# Mutating a minibinder against the thioesterase PaaI

The target was the acyl-coenzyme A thioesterase PaaI from Gammaproteobacteria.

Target sequence: MSTNAWDNARLMYARDNCAKQMGIEVIEMGDGFAMLTMTITDAMLNGHQTCHGGQLFTLADTAFAYACNSQGLAAVASGCSIEFLRPGKAGDRLKAVARVRQQGRQTGVYDIEIINQDEKTLALFRGRAHRIGTTLSGEKL

Starting binder: NPALEAARRAYRDFSAAAHDTREELRRQGASEDDLFRVNRLLGPTNRVLRVLVEELEAEDARRTGRAQ

Structure prediction before any mutation:
Amino acid sequence: MSTNAWDNARLMYARDNCAKQMGIEVIEMGDGFAMLTMTITDAMLNGHQTCHGGQLFTLADTAFAYACNSQGLAAVASGCSIEFLRPGKAGDRLKAVARVRQQGRQTGVYDIEIINQDEKTLALFRGRAHRIGTTLSGEKL
Amino acid sequence: NPALEAARRAYRDFSAAAHDTREELRRQGASEDDLFRVNRLLGPTNRVLRVLVEELEAEDARRTGRAQ
Repeated sequence: MSTNAWDNARLMYARDNCAKQMGIEVIEMGDGFAMLTMTITDAMLNGHQTCHGGQLFTLADTAFAYACNSQGLAAVASGCSIEFLRPGKAGDRLKAVARVRQQGRQTGVYDIEIINQDEKTLALFRGRAHRIGTTLSGEKL
Repeated sequence: NPALEAARRAYRDFSAAAHDTREELRRQGASEDDLFRVNRLLGPTNRVLRVLVEELEAEDARRTGRAQ
């Protein structure tokens, strides 16, 4: 069992096929904190030539997952909301910043902000996480 | 505020350079593990610059009376 947030992120990322396929990278970790990056590609665009909202949702949800699992206790999403504030364009270099707002024994609330290279906010996401009673490696507590 | 603007430029410039570094390493065939190790170094640097900007924004707000 690891208490280091970077070690936990590495464990998660090794099997995170979705993040790898989208070009998502973990660039900062802390307890209840994660910062991830993604560059918007042409394949992510909708018919209006802006980044599909689902791609932004997945980026935010991924950052949320790394933050809520950062301390080595396995957690899953139990609810979330997202607000889309600004369109993303191909080539934008995005940062998703996930921060814990409140963490109980089993339930935590996290805020995620997606910003572009010009520090403009594209989306705001709030997630509720539920700790499932195991470590990140699957050991029962 | 010129000090705040200087710090913001440093943060943006480092963020861009970090991105370019990761892209170049990936182009050179760096493994995911190698990129993860590099990000363990780039991340804290990015954080220090971000915190510097945040601190200077708070100082600027106090000096100009715009703290909310």

All structures and outcomes described here were predicted by computation, and none was measured.

## Round 1

With p.Glu32Ser and p.Arg50Thr, both in the binder's second helix, predicted affinity rose sharply, and the pair was kept. Arg50 had formed a salt bridge with target Glu28 but lay near the like-charged target Arg99. Thr50 hydrogen-bonded to Glu28 without that repulsion. Position 32 only grazed the target before and after, though neighboring Asp33 switched from target Arg10 to Lys20. Either mutation could have been responsible.

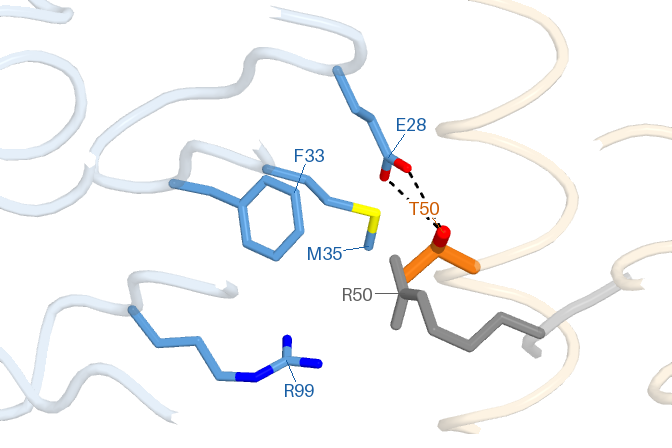
p.Arg50Thr near target Glu28, Phe33, Met35 and Arg99, with the old side chain gray, the new one orange and target residues blue. The close-ups each come from a single predicted structure, whose polar contacts are dashed; the description keeps to bonds found in a majority of the models.

## Round 2

Combining p.Asp33Arg and p.Asn46Thr gave a far poorer predicted binder than the best design so far, with no reliable binding pose. Asp33 had paired with target Lys20, which arginine would probably repel. Asn46 had rested against target Glu28, and its replacement may also have mattered.

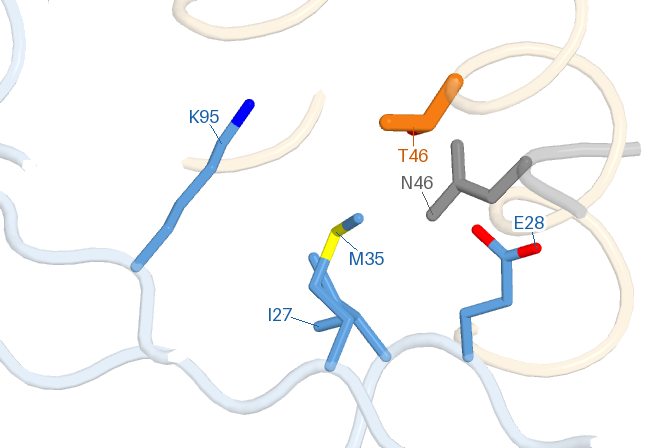
p.Asn46Thr beside target Ile27, Glu28, Met35 and Lys95.

## Round 3

After p.Asn39Val and p.Gly43Ile, predicted affinity fell steeply and the binder's placement became uncertain. Asn39 had hydrogen-bonded to the backbone of target Val26, which valine's side chain cannot do. Gly43 had skimmed target Trp6, Ile27 and Glu28, perhaps leaving little room for isoleucine.

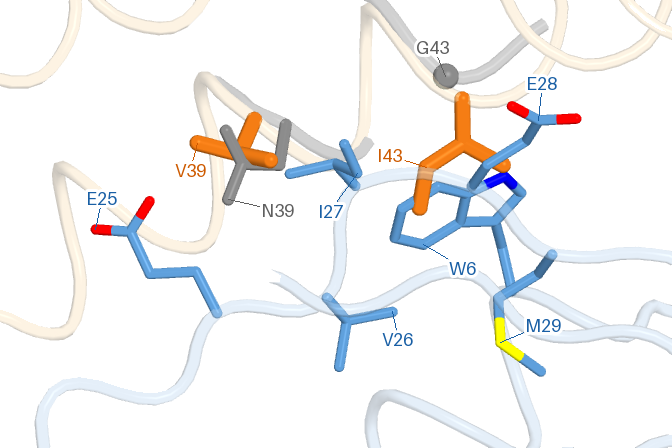
p.Asn39Val and p.Gly43Ile laid onto the earlier pose, near target Trp6 and Glu25 through Met29.

## Round 4

The variant with p.Phe36Leu and p.Glu54Met was expected to be a much weaker binder and could not be placed with confidence. Phe36 had nestled among target Trp6, Ala9, Arg10, Tyr13 and Val26, a patch that leucine might fill less well. Methionine also removed the charge that had paired Glu54 with target Arg99.

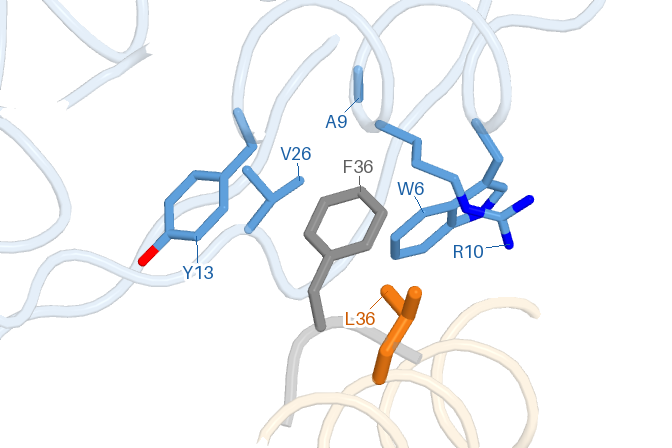
p.Phe36Leu among target Trp6, Ala9, Arg10, Tyr13 and Val26.

## Round 5

With p.Ser32Glu and p.Arg47His, the modelled interface deteriorated badly, leaving no dependable pose. Arg47 had lain against target Phe33 and formed a salt bridge with Glu28, which the shorter, mostly neutral histidine would struggle to keep. Position 32 returned to its starting residue, with unknown separate effect.

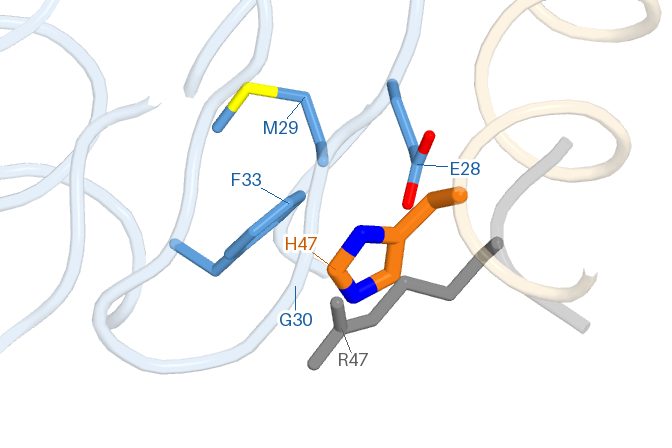
p.Arg47His laid onto the earlier pose, near target Glu28, Met29, Gly30 and Phe33.

## Round 6

On its own, p.Phe36Met made a far poorer predicted binder. Methionine reached most of the ring's partners but missed target Ala9, and binder Asp33 lost its salt bridge to Lys20. A flexible chain apparently filled this patch less well than a flat ring.

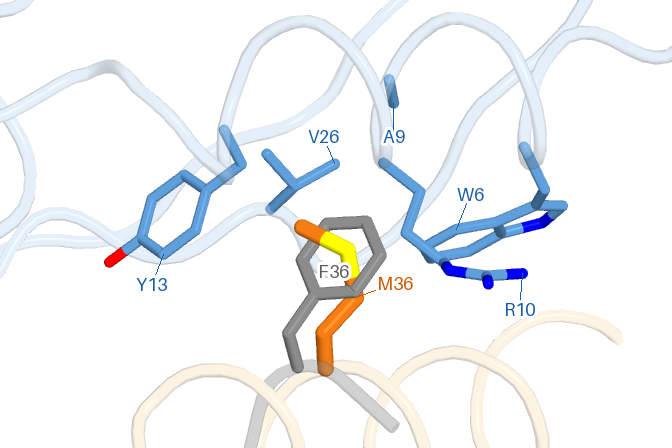
p.Phe36Met among target Trp6, Ala9, Arg10, Tyr13 and Val26.

## Round 7

The pair p.Gly43Thr and p.Asn46His lowered predicted affinity greatly, and no trustworthy pose emerged. Threonine put a branched side chain where glycine had sat close to the target, while histidine replaced Asn46 against target Glu28. This round could not separate their effects.

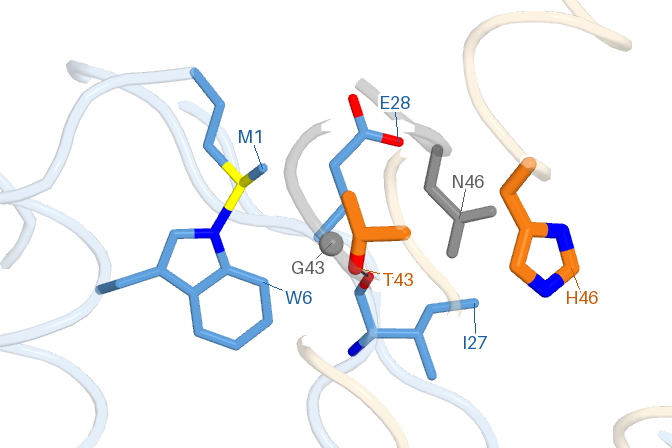
p.Gly43Thr and p.Asn46His near target Met1, Trp6, Ile27 and Glu28.

## Round 8

With p.Arg22Phe and p.Arg47Leu, the design was expected to be a much weaker binder, and its position was unresolved. Arg22, in the first helix, had paired with target Glu25, and Arg47 with target Glu28. Neither hydrophobic replacement could complement those acids.

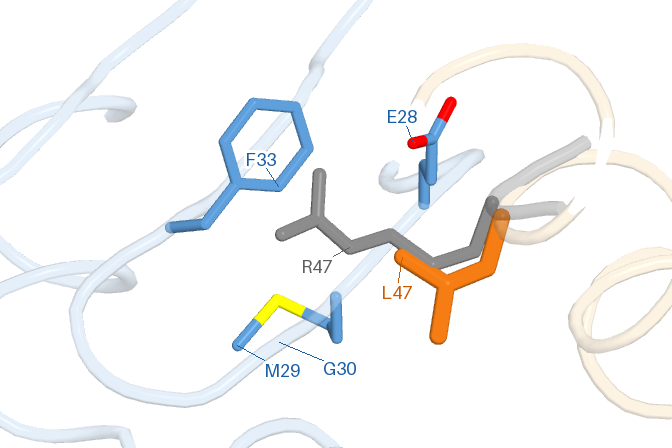
p.Arg47Leu laid onto the earlier pose, near target Glu28, Met29, Gly30 and Phe33.

## Round 9

Alone, p.Asn46His improved the modelled interface and was carried forward. Where asparagine had simply touched target Glu28, histidine hydrogen-bonded to it and packed against Ile27. A polar ring seemed suited to this mixed surface, which pointed to Thr43 as the likely problem in round 7.

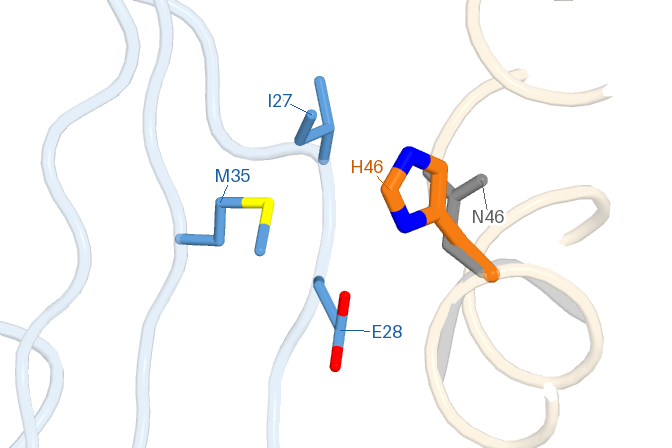
p.Asn46His beside target Ile27, Glu28 and Met35.

## Round 10

Predicted affinity fell with p.Arg40Glu and p.His46Tyr. Glu40 stayed against target Trp6 and gained a salt bridge to Arg10, but approached the negatively charged Asp7. Tyr46 covered target Ile27 and Glu28 without histidine's hydrogen bond. Either drawback might have outweighed the new bridge.

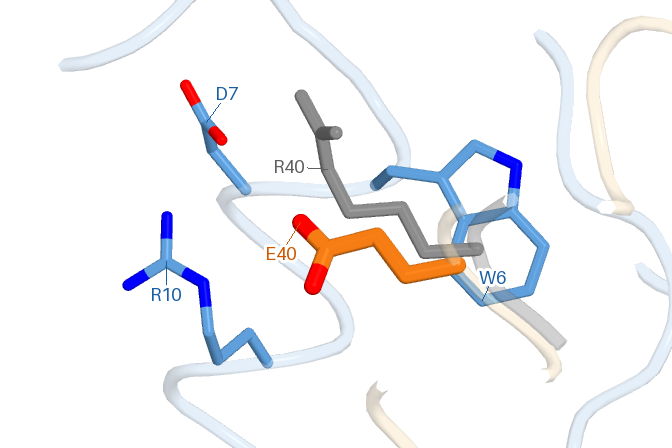
p.Arg40Glu beside target Trp6, Asp7 and Arg10.

## Round 11

Together, p.Ala16Asp and p.Thr50Arg gave a better predicted binder, which became the best design so far. Ala16, in the first helix, had made no lasting contact, whereas Asp16 paired with target Arg93. The restored Arg50 traded threonine's hydrogen bond for a salt bridge to target Glu28 and packed against Phe33, despite nearby Arg99. Threonine was thus not essential to the gain retained from round 1.

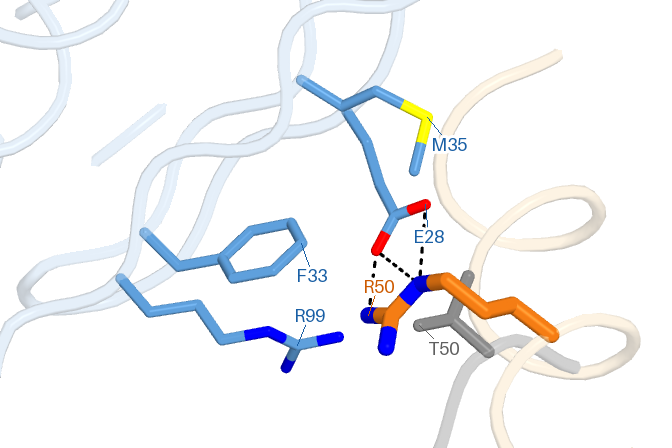
p.Thr50Arg near target Glu28, Phe33, Met35 and Arg99.

## Round 12

The modelled interface deteriorated severely with p.Arg22Phe and p.Arg26Pro, and no convincing pose remained. Both arginines had formed salt bridges with target Glu25. Besides removing a charge, proline may have distorted the first helix.

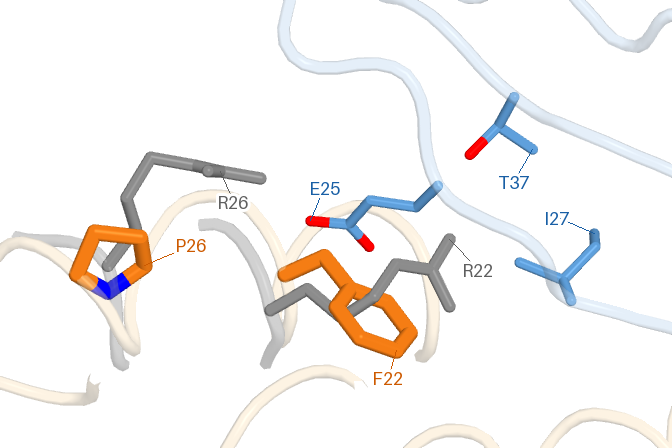
p.Arg22Phe and p.Arg26Pro laid onto the earlier pose, near target Glu25, Ile27 and Thr37.

## Round 13

The single mutation p.Phe36Thr caused a large drop in predicted affinity. Of the patch that phenylalanine had filled, threonine only brushed target Tyr13, and binder Ser32 and Asp33 lost their contacts with Lys20. It was probably too small and polar to anchor the helix.

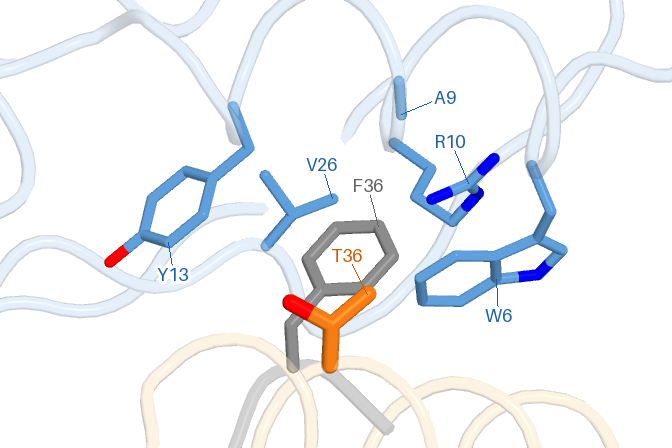
p.Phe36Thr among target Trp6, Ala9, Arg10, Tyr13 and Val26.

## Round 14

Pairing p.Phe36Trp with p.Gly43Ile produced a far poorer predicted binder. Tryptophan retained phenylalanine's partners, and Ile43 pressed against target Trp6 and Val26 through Met29. Yet binder Ser32 and Asp33 lost contact with Lys20, so the extra bulk at either position may have displaced the helix.

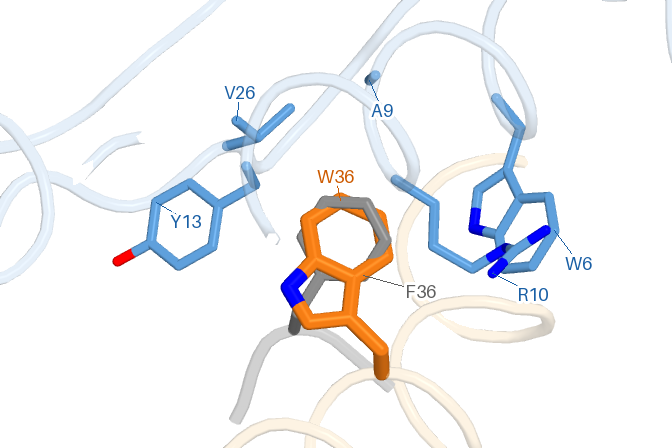
p.Phe36Trp among target Trp6, Ala9, Arg10, Tyr13 and Val26.

## Round 15

With p.Phe36Ile alone, the design was expected to be a much weaker binder. Isoleucine touched target Arg10 and Tyr13 but missed Trp6, Ala9 and Val26, and binder His46 lost its hydrogen bond to Glu28. Hydrophobicity without the ring's shape appeared insufficient.

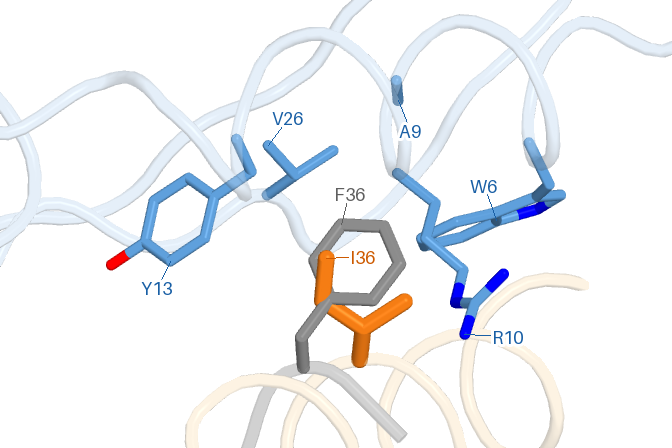
p.Phe36Ile among target Trp6, Ala9, Arg10, Tyr13 and Val26.

## Round 16

Predicted affinity rose with p.Arg37Glu and p.Arg47Tyr, and both were kept. Arg37 had made no stable contact, whereas Glu37 formed a salt bridge with target Arg10. Arg47 by now only packed against target Glu28, while tyrosine also covered Gly30 and Phe33. Charge matching, broader packing or both may have helped, although binder Asp16 lost its bridge to Arg93.

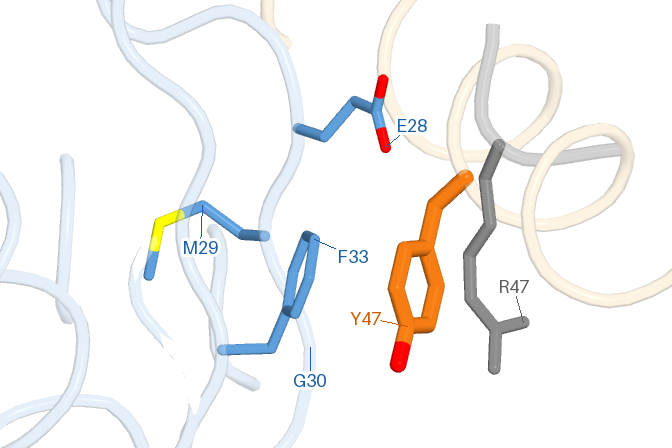
p.Arg47Tyr near target Glu28, Met29, Gly30 and Phe33.

## Round 17

The mutations p.Ser32Val and p.Leu41Glu gave a poorer predicted binder. Valine packed against target Lys20, which serine had only grazed, and position 41 stayed out of steady contact. Further along the helix, binder His46, Tyr47 and Arg50 lost packing on target Ile27 or Glu28, for reasons the local contacts did not explain.

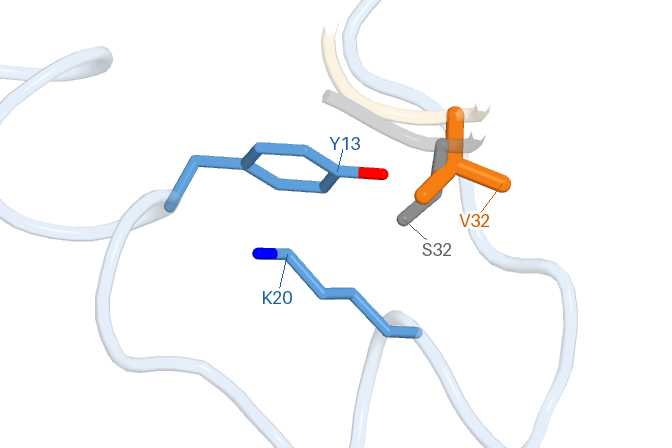
p.Ser32Val beside target Tyr13 and Lys20.

## Round 18

With p.Arg22Asn and p.Glu54Gln, the modelled interface deteriorated. Asn22 kept a hydrogen bond to target Glu25, while Gln54 hardly reached target Arg99. Both positions had held salt bridges, and neutral amides seemed inadequate substitutes, even though binder Asp16 regained Arg93.

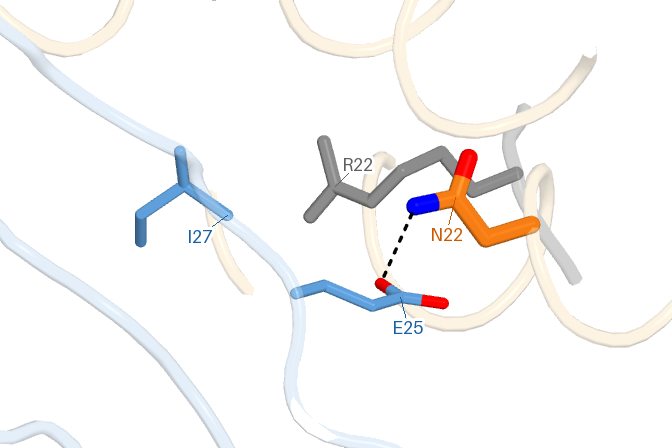
p.Arg22Asn beside target Glu25 and Ile27.

## What the predictions favor

The best design overall came from round 16. It was a far better predicted binder than the start, with a confidently modelled interface, and carried p.Ala16Asp, p.Glu32Ser, p.Arg37Glu, p.Asn46His and p.Arg47Tyr.

Final binder: NPALEAARRAYRDFSDAAHDTREELRRQGASSDDLFEVNRLLGPTHYVLRVLVEELEAEDARRTGRAQ

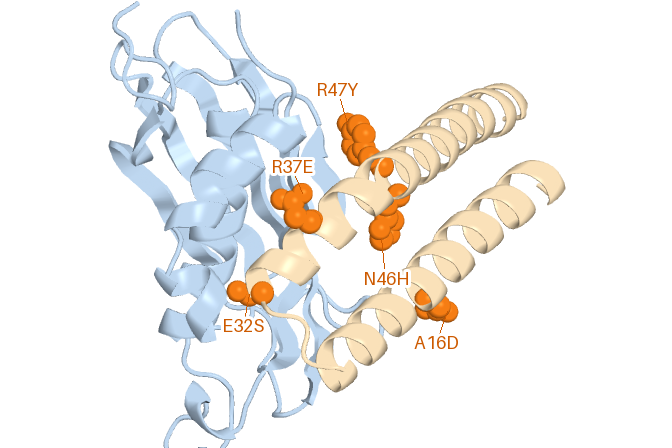
The final complex, with the target pale blue, the binder pale orange and side chains that differ from the start as orange spheres.

The predictions favor phenylalanine at binder position 36, set against target Trp6, Ala9, Arg10, Tyr13 and Val26. Along the target's strands, they favor Asn39 bonding to the Val26 backbone, a close approach at Gly43, His46 over Ile27 and Glu28, and Tyr47 over Gly30 and Phe33.

Around this core, they favor complementary charges: binder Arg22 and Arg26 for target Glu25, Arg50 for Glu28, Asp33 for Lys20, Glu37 for Arg10, and Glu54 for Arg99. Only Phe36 and His46 were tested by single mutations, so the other preferences are less certain.

The predictions argue against smaller or nonaromatic residues at position 36, branched side chains at 43, and neutralizing or reversing the paired charges.